# Fitting a helical minibinder to a DUF1830 domain

The site on this DUF1830 domain-containing protein from Oscillatoriales mixes exposed hydrophobic side chains with charges of both signs, spread over strands and loops. A binder has to cover the greasy parts without burying a charge that has no partner. Every structure here is computed, and every effect on binding is a prediction, not a measurement.

Target: MTIALDRLPKKQEQKFLCFYVNTTHKMQIARISNVENQYWERAVFPGERFLFEGVPEAELEIHQAQENGEIRCERFLCQDLKVDE

Starting 64-residue minibinder: GRLEARREFLRAFKELFSDLIAYVFKRIKEMLETGKESMEEFVERHMKLFKRMVEYLYNKYLAQ

Predicted complex (target, then binder):
Amino acid sequence: MTIALDRLPKKQEQKFLCFYVNTTHKMQIARISNVENQYWERAVFPGERFLFEGVPEAELEIHQAQENGEIRCERFLCQDLKVDE
Amino acid sequence: GRLEARREFLRAFKELFSDLIAYVFKRIKEMLETGKESMEEFVERHMKLFKRMVEYLYNKYLAQ
């Protein structure tokens, strides 16, 4: 197997598959922002589920509007969201 | 029927768009405070969220 030089590891990371589901009736925003080069965000609509790639130090942020217009943010370690076999 | 589906679409649109606007407003405040993100990146990222919201609502209420 040939690895491109610009893809040679700058850091050896263990990656794993994670799962999230929005069980509420409100739109949520899922976001990872605490790991350099792992930033992403997406909408998660009521009842929607999705798979995503996690790394050990990453936290999934779930942002949801409250009745008063403020945003509540819950944080989950991606390691706690790993897909079981 | 169709009339009910359109009413539910409009109600859901109002609710979800309100949620999205609240989030975008928080993100705008953060962008202005930090200056880390370009306006182009900000607009692109958040327009993707809006597009997905509209697609979700259409598929759930109008494509049936």

From helix 1, the binder's Leu16 and Leu20 rest on target Met27, while its Tyr23 lies against target Ile29 and His63 and hydrogen-bonds to target Glu41. From helix 2, Leu49 covers target Ile29, Arg42 and Ala43, and Arg52, Met53 and Tyr56 gather around target Phe45.

Each mutant is made from the current lead, initially this design, and compared with it. Residues belong to the binder unless marked as the target's.

## 1. Asp19→Glu and Arg52→Tyr

Predicted binding is essentially unchanged, so the lead stays. On helix 1, Glu19 preserves the salt bridge to target Lys26 and the hydrogen bond to the backbone of target Met27. On helix 2, Tyr52 still touches target Phae45's ring position but gives up a salt bridge to target Glu48 and a hydrogen bond to the backbone of target Ala43. It also removes a positive charge near target Arg42, which may compensate.

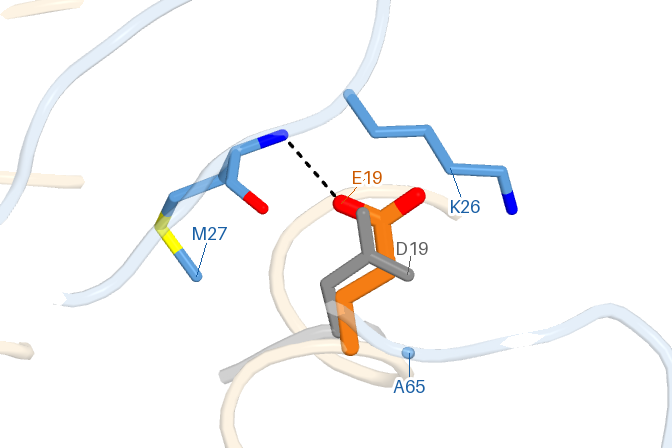
Asp19→Glu beside target Lys26, Met27 and Ala65, with the old side chain gray, the new one orange and target residues blue. Each close-up shows one of several predicted models, with close polar atoms joined by dashes; the text goes by what most predictions agree on, which may be fewer bonds.

## 2. Ala22→Met, Arg27→Glu and Met53→Lys

This mutant is a far poorer predicted binder and has no reliable docked position. Ala22 only grazed the target, Arg27 sat near the like charge of target Arg31, and Met53 lay on target Phe45. Putting a charge in that hydrophobic contact could be costly, but the three replacements cannot be separated.

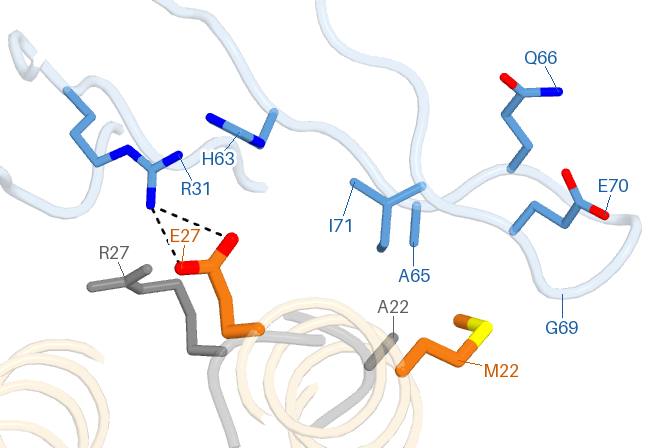
Ala22→Met and Arg27→Glu near target Arg31, Ala65, Gly69 and Ile71.

## 3. Arg52→Asp and Tyr56→Leu

The pair underperforms in silico. Asp52 makes no lasting contact, and Leu56 keeps target Phe45 but no longer reaches target Pro46. Both replacements thin the cover over this loop, so either could be responsible.

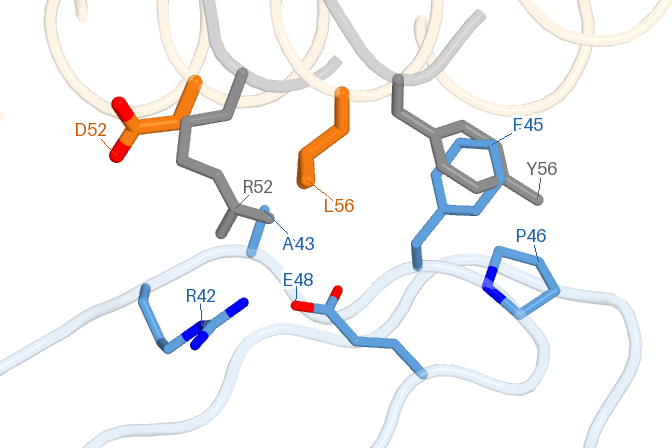
Arg52→Asp and Tyr56→Leu near target Arg42, Phe45, Pro46 and Glu48.

## 4. Ala12→Ser

The prediction hardly moves, and the lead is retained. Neither side chain at this helix 1 position engages the target, so the added hydroxyl has little to act on.

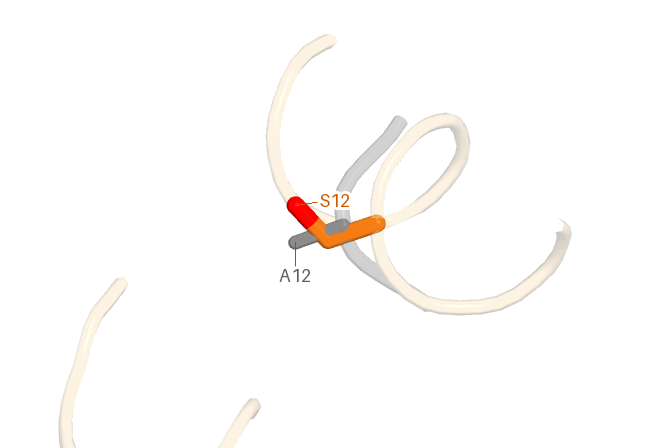
Ala12→Ser, with no target residue close enough to draw.

## 5. Leu49→Gln and Tyr56→Glu

The result is a poorer predicted binder. Gln49 hydrogen-bonds to target Glu41 but leaves target Ile29 and Arg42, while Glu56 loses target Pro46. The new polar contact probably cannot repay the lost hydrophobic packing.

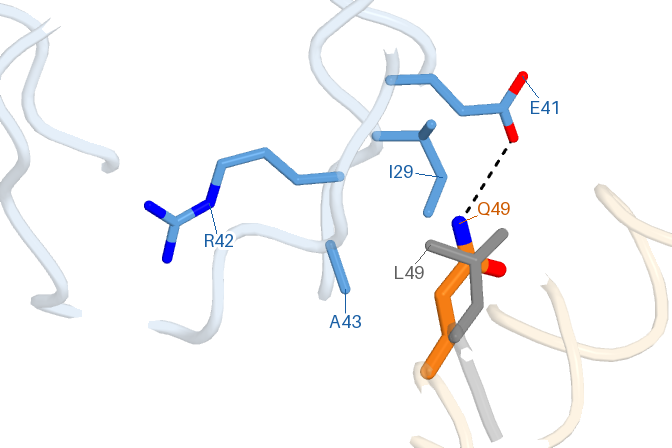
Leu49→Gln among target Ile29, Glu41, Arg42 and Ala43.

## 6. Asp19→Trp, Arg52→Val and Tyr56→Leu

This combination underperforms in silico. Trp19 spreads from target Met27 across to target Ile71, at the price of the aspartate's salt bridge and hydrogen bond. Val52 falls out of contact and Leu56 misses target Pro46. Leu16, Leu20 and Leu49 also lose some packing, suggesting that the interface shifts.

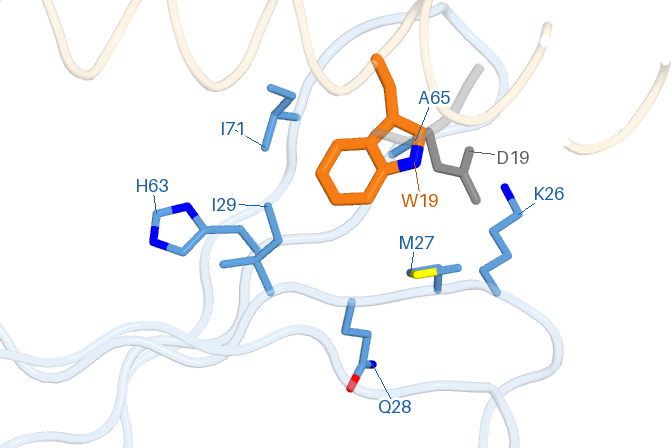
Asp19→Trp against target Lys26, Met27, Ile29, Ala65 and Ile71.

## 7. Tyr23→Lys and Tyr56→Leu

Predicted binding falls sharply, and the binder cannot be placed with confidence. The mutant removes an aromatic ring from each helix, one over target Ile29 and His63, the other over target Phae45 and Pro46. Their separate contributions are not resolved here.

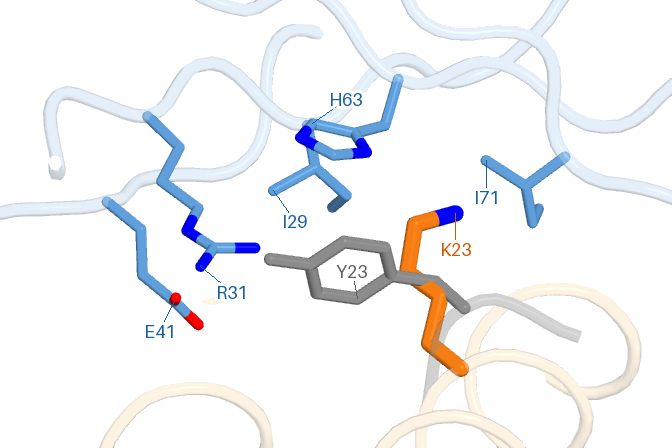
Tyr23→Lys laid onto the earlier design's pose, near target Ile29, Glu41 and His63.

## 8. Leu10→Ala and Lys26→Tyr

This mutant outperforms the current lead in silico and replaces it. Position 10 stays clear of the target. Further along helix 1, Lys26 touched target Ile71, and Tyr26 adds target His63. Extra packing or removal of the lysine's charge could help, though Ala10 may contribute too.

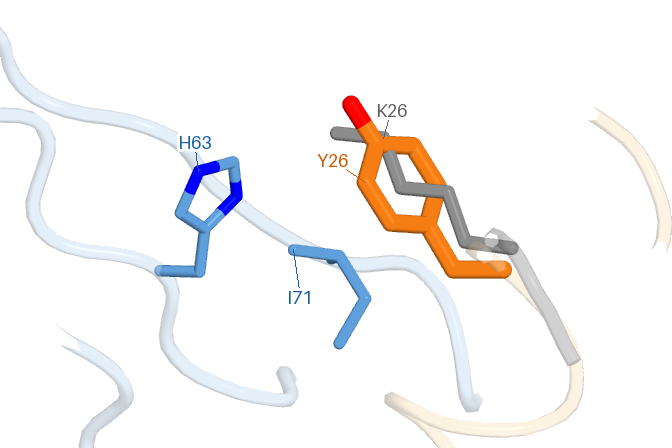
Lys26→Tyr beside target His63 and Ile71.

## 9. Tyr23→Leu, Arg27→Trp and Leu49→Lys

Together these give a poorer predicted binder. Leu23 keeps hydrophobic contacts but cannot hydrogen-bond to target Glu41, which now pairs with Lys49. Trp27 lies across target Ile29, Arg31 and His63. These gains may not offset losing the tyrosine and placing a charge beside target Ile29.

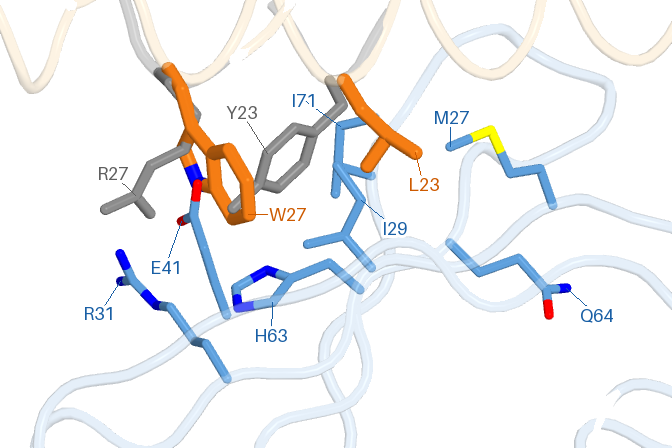
Tyr23→Leu and Arg27→Trp near target Ile29, Arg31, Glu41 and His63.

## 10. Leu20→Phe, Arg52→Leu and Met53→Lys

The mutant badly underperforms in silico, with no dependable arrangement of the complex. Leu20 had rested on target Met27, and Arg52 and Met53 on target Phe45. Lys53 is shared with mutant 2, which makes it a suspect without isolating it.

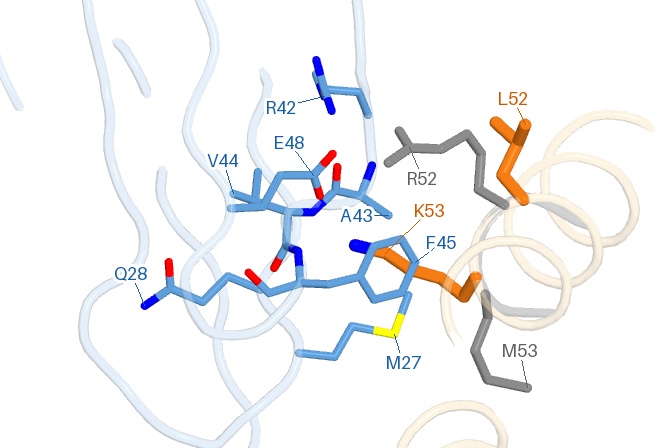
Met53→Lys and Arg52→Leu laid onto the earlier design's pose, near target Met27, Phe45 and Glu48.

## 11. Tyr26→Asn

This is a better predicted binder and becomes the current lead. Asn26 leaves target His63 and only brushes target Ile71, so ring packing here is evidently dispensable. Ala22 now settles on target Ile71 and Glu30 pairs with target Arg31, although Asp19 loses its hydrogen bond to the target's backbone. A smaller side chain may let helix 1 seat differently.

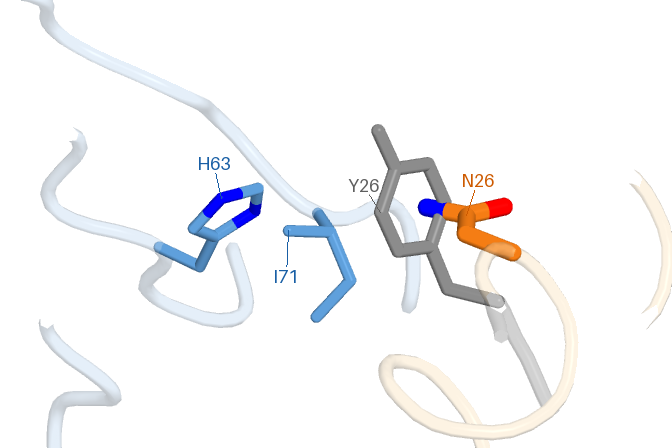
Tyr26→Asn beside target His63 and Ile71.

## 12. Leu16→Asn, His46→Lys and Arg52→Lys

The triple mutant outperforms in silico and is carried forward. On helix 2, His46 scarcely reached target Glu41, whereas Lys46 forms a salt bridge with it, taking over from Arg45. Lys52 keeps only target Phe45, shedding both the arginine's polar bonds and its closeness to target Arg42. Asn16 gives up most of the leucine's packing, while Leu20 gains target Ile29. Better-placed charges are a plausible explanation, but no single replacement can be credited.

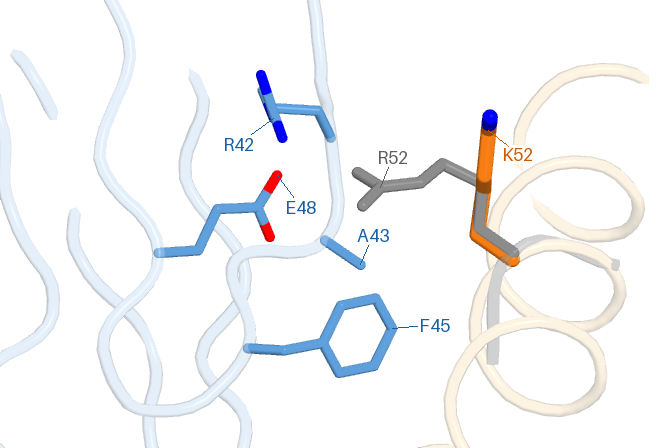
Arg52→Lys near target Arg42, Ala43, Phe45 and Glu48.

## 13. Glu15→Leu, Leu20→Trp and Leu49→Phe

Here we get a much poorer predicted binder. Leu15 forfeits a salt bridge to target Lys26. Despite its size, Trp20 loses target Ile29 and hardly meets target Met27, while Phe49 trades target Glu41 and Arg42 for target Met27. The rings may be too bulky for the space the leucines filled.

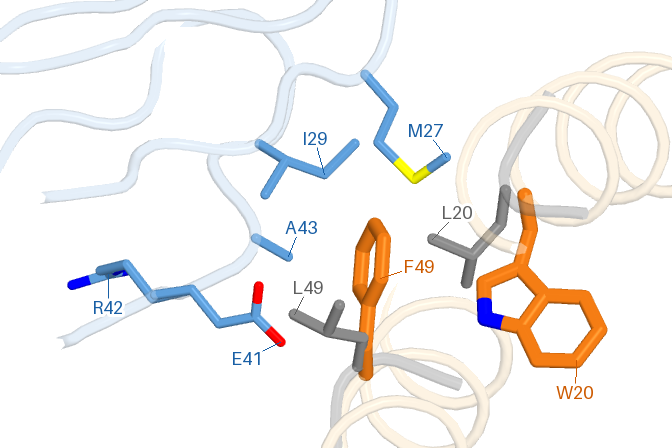
Leu49→Phe and Leu20→Trp around target Met27, Ile29 and Ala43.

## 14. Lys52→His

The two designs are about level in silico, so Lys52 stays. His52 keeps target Phe45 and adds target Ala43, suggesting that this position needs no full positive charge.

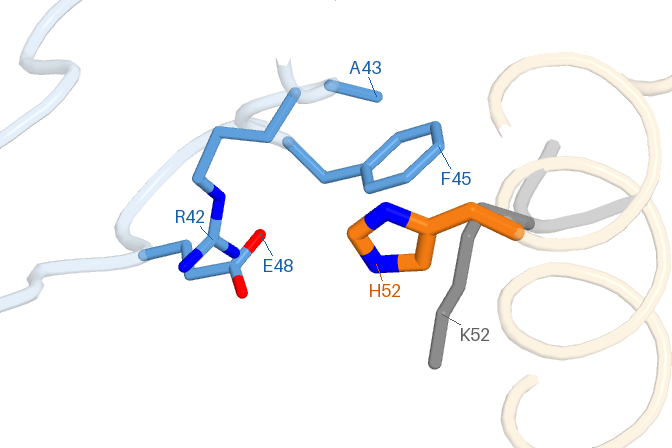
Lys52→His beside target Ala43 and Phe45.

## 15. Ala22→Asn, Arg27→Leu and Lys46→Ala

This set underperforms in silico. Asn22 exchanges packing on target Ile71 for a hydrogen bond to the backbone of target Gly69. Leu27 removes the like charge near target Arg31 but makes little contact, and Ala46 abandons the salt bridge to target Glu41. The lost ion pair is one plausible cause.

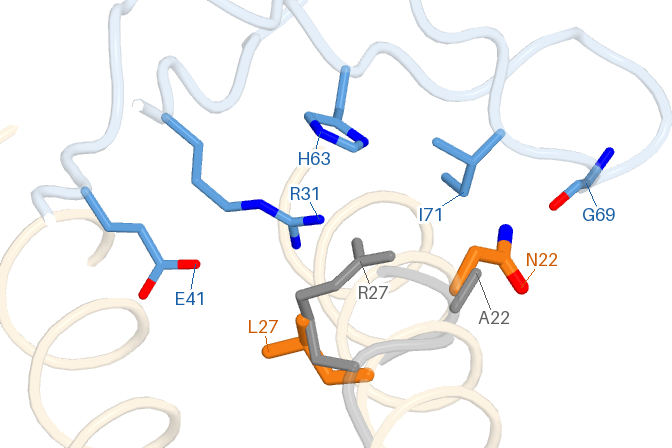
Arg27→Leu and Ala22→Asn near target Arg31, Glu41, Gly69 and Ile71.

## 16. Tyr23→Lys

Alone, this replacement makes a far poorer predicted binder, and no convincing pose emerges. Lysine could in principle pair with target Glu41, but it probably cannot substitute for a flat ring that covers target Ile29 and His63 while also donating a hydrogen bond.

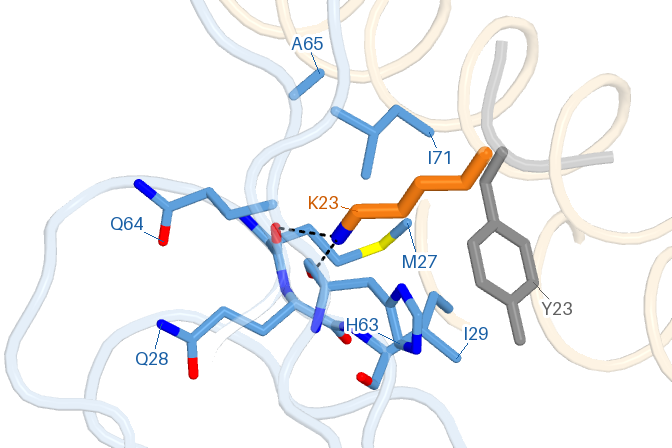
Tyr23→Lys near target Ile29, His63 and Ile71.

## 17. Tyr56→Leu

The mutant underperforms by a wide margin in silico. Leu56 holds target Phe45 but loses target Pro46, and Leu20, Tyr23 and Leu49 each lose some packing. Aromatic rings stack well on proline, so the tyrosine may anchor this end of helix 2. Its loss could also account for much of the decline in mutants 3 and 6.

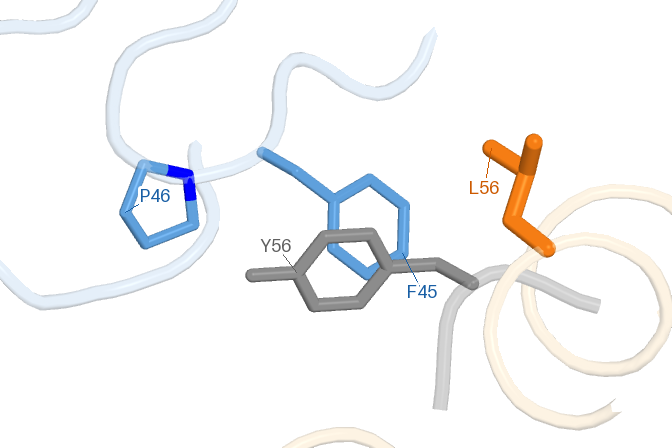
Tyr56→Leu against target Phe45 and Pro46.

## What this target wants

The best design is mutant 12, a far better predicted binder than the start, with a confidently modelled interface. It carries Leu10→Ala, Leu16→Asn, Lys26→Asn, His46→Lys and Arg52→Lys.

Final sequence: GRLEARREFARAFKENFSDLIAYVFNRIKEMLETGKESMEEFVERKMKLFKKMVEYLYNKYLAQ

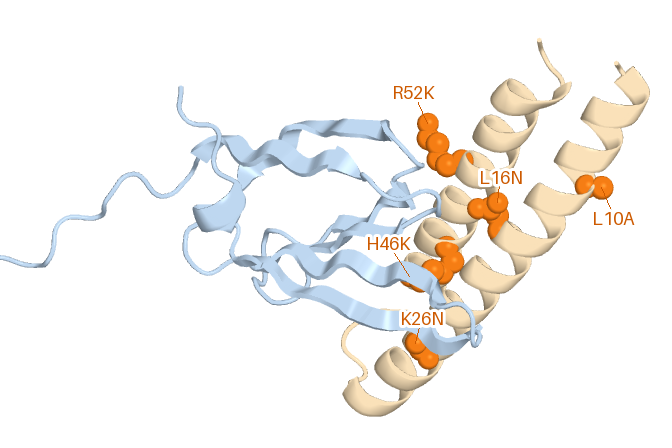
The final complex, with the target pale blue, the binder pale orange and side chains that differ from the start as orange spheres.

The predictions most clearly favor two tyrosines: Tyr23 over target Ile29 and His63, bonded to target Glu41, and Tyr56 over target Phe45 and Pro46. Between them, they favor moderately sized hydrophobic side chains, with Leu20, Leu49 and Met53 covering target Met27, Ile29 and Phe45, though those positions were only changed in combination.

Around this core, the favored design pairs Glu15 and Asp19 with target Lys26, Glu30 with target Arg31, and Lys46 with target Glu41. Asparagine is preferred to tyrosine at position 26, and position 52 accepts lysine or histidine. The predictions argue against losing either tyrosine and, more tentatively, against bulky rings at 20 and 49 or charged and polar side chains at 49 and 53.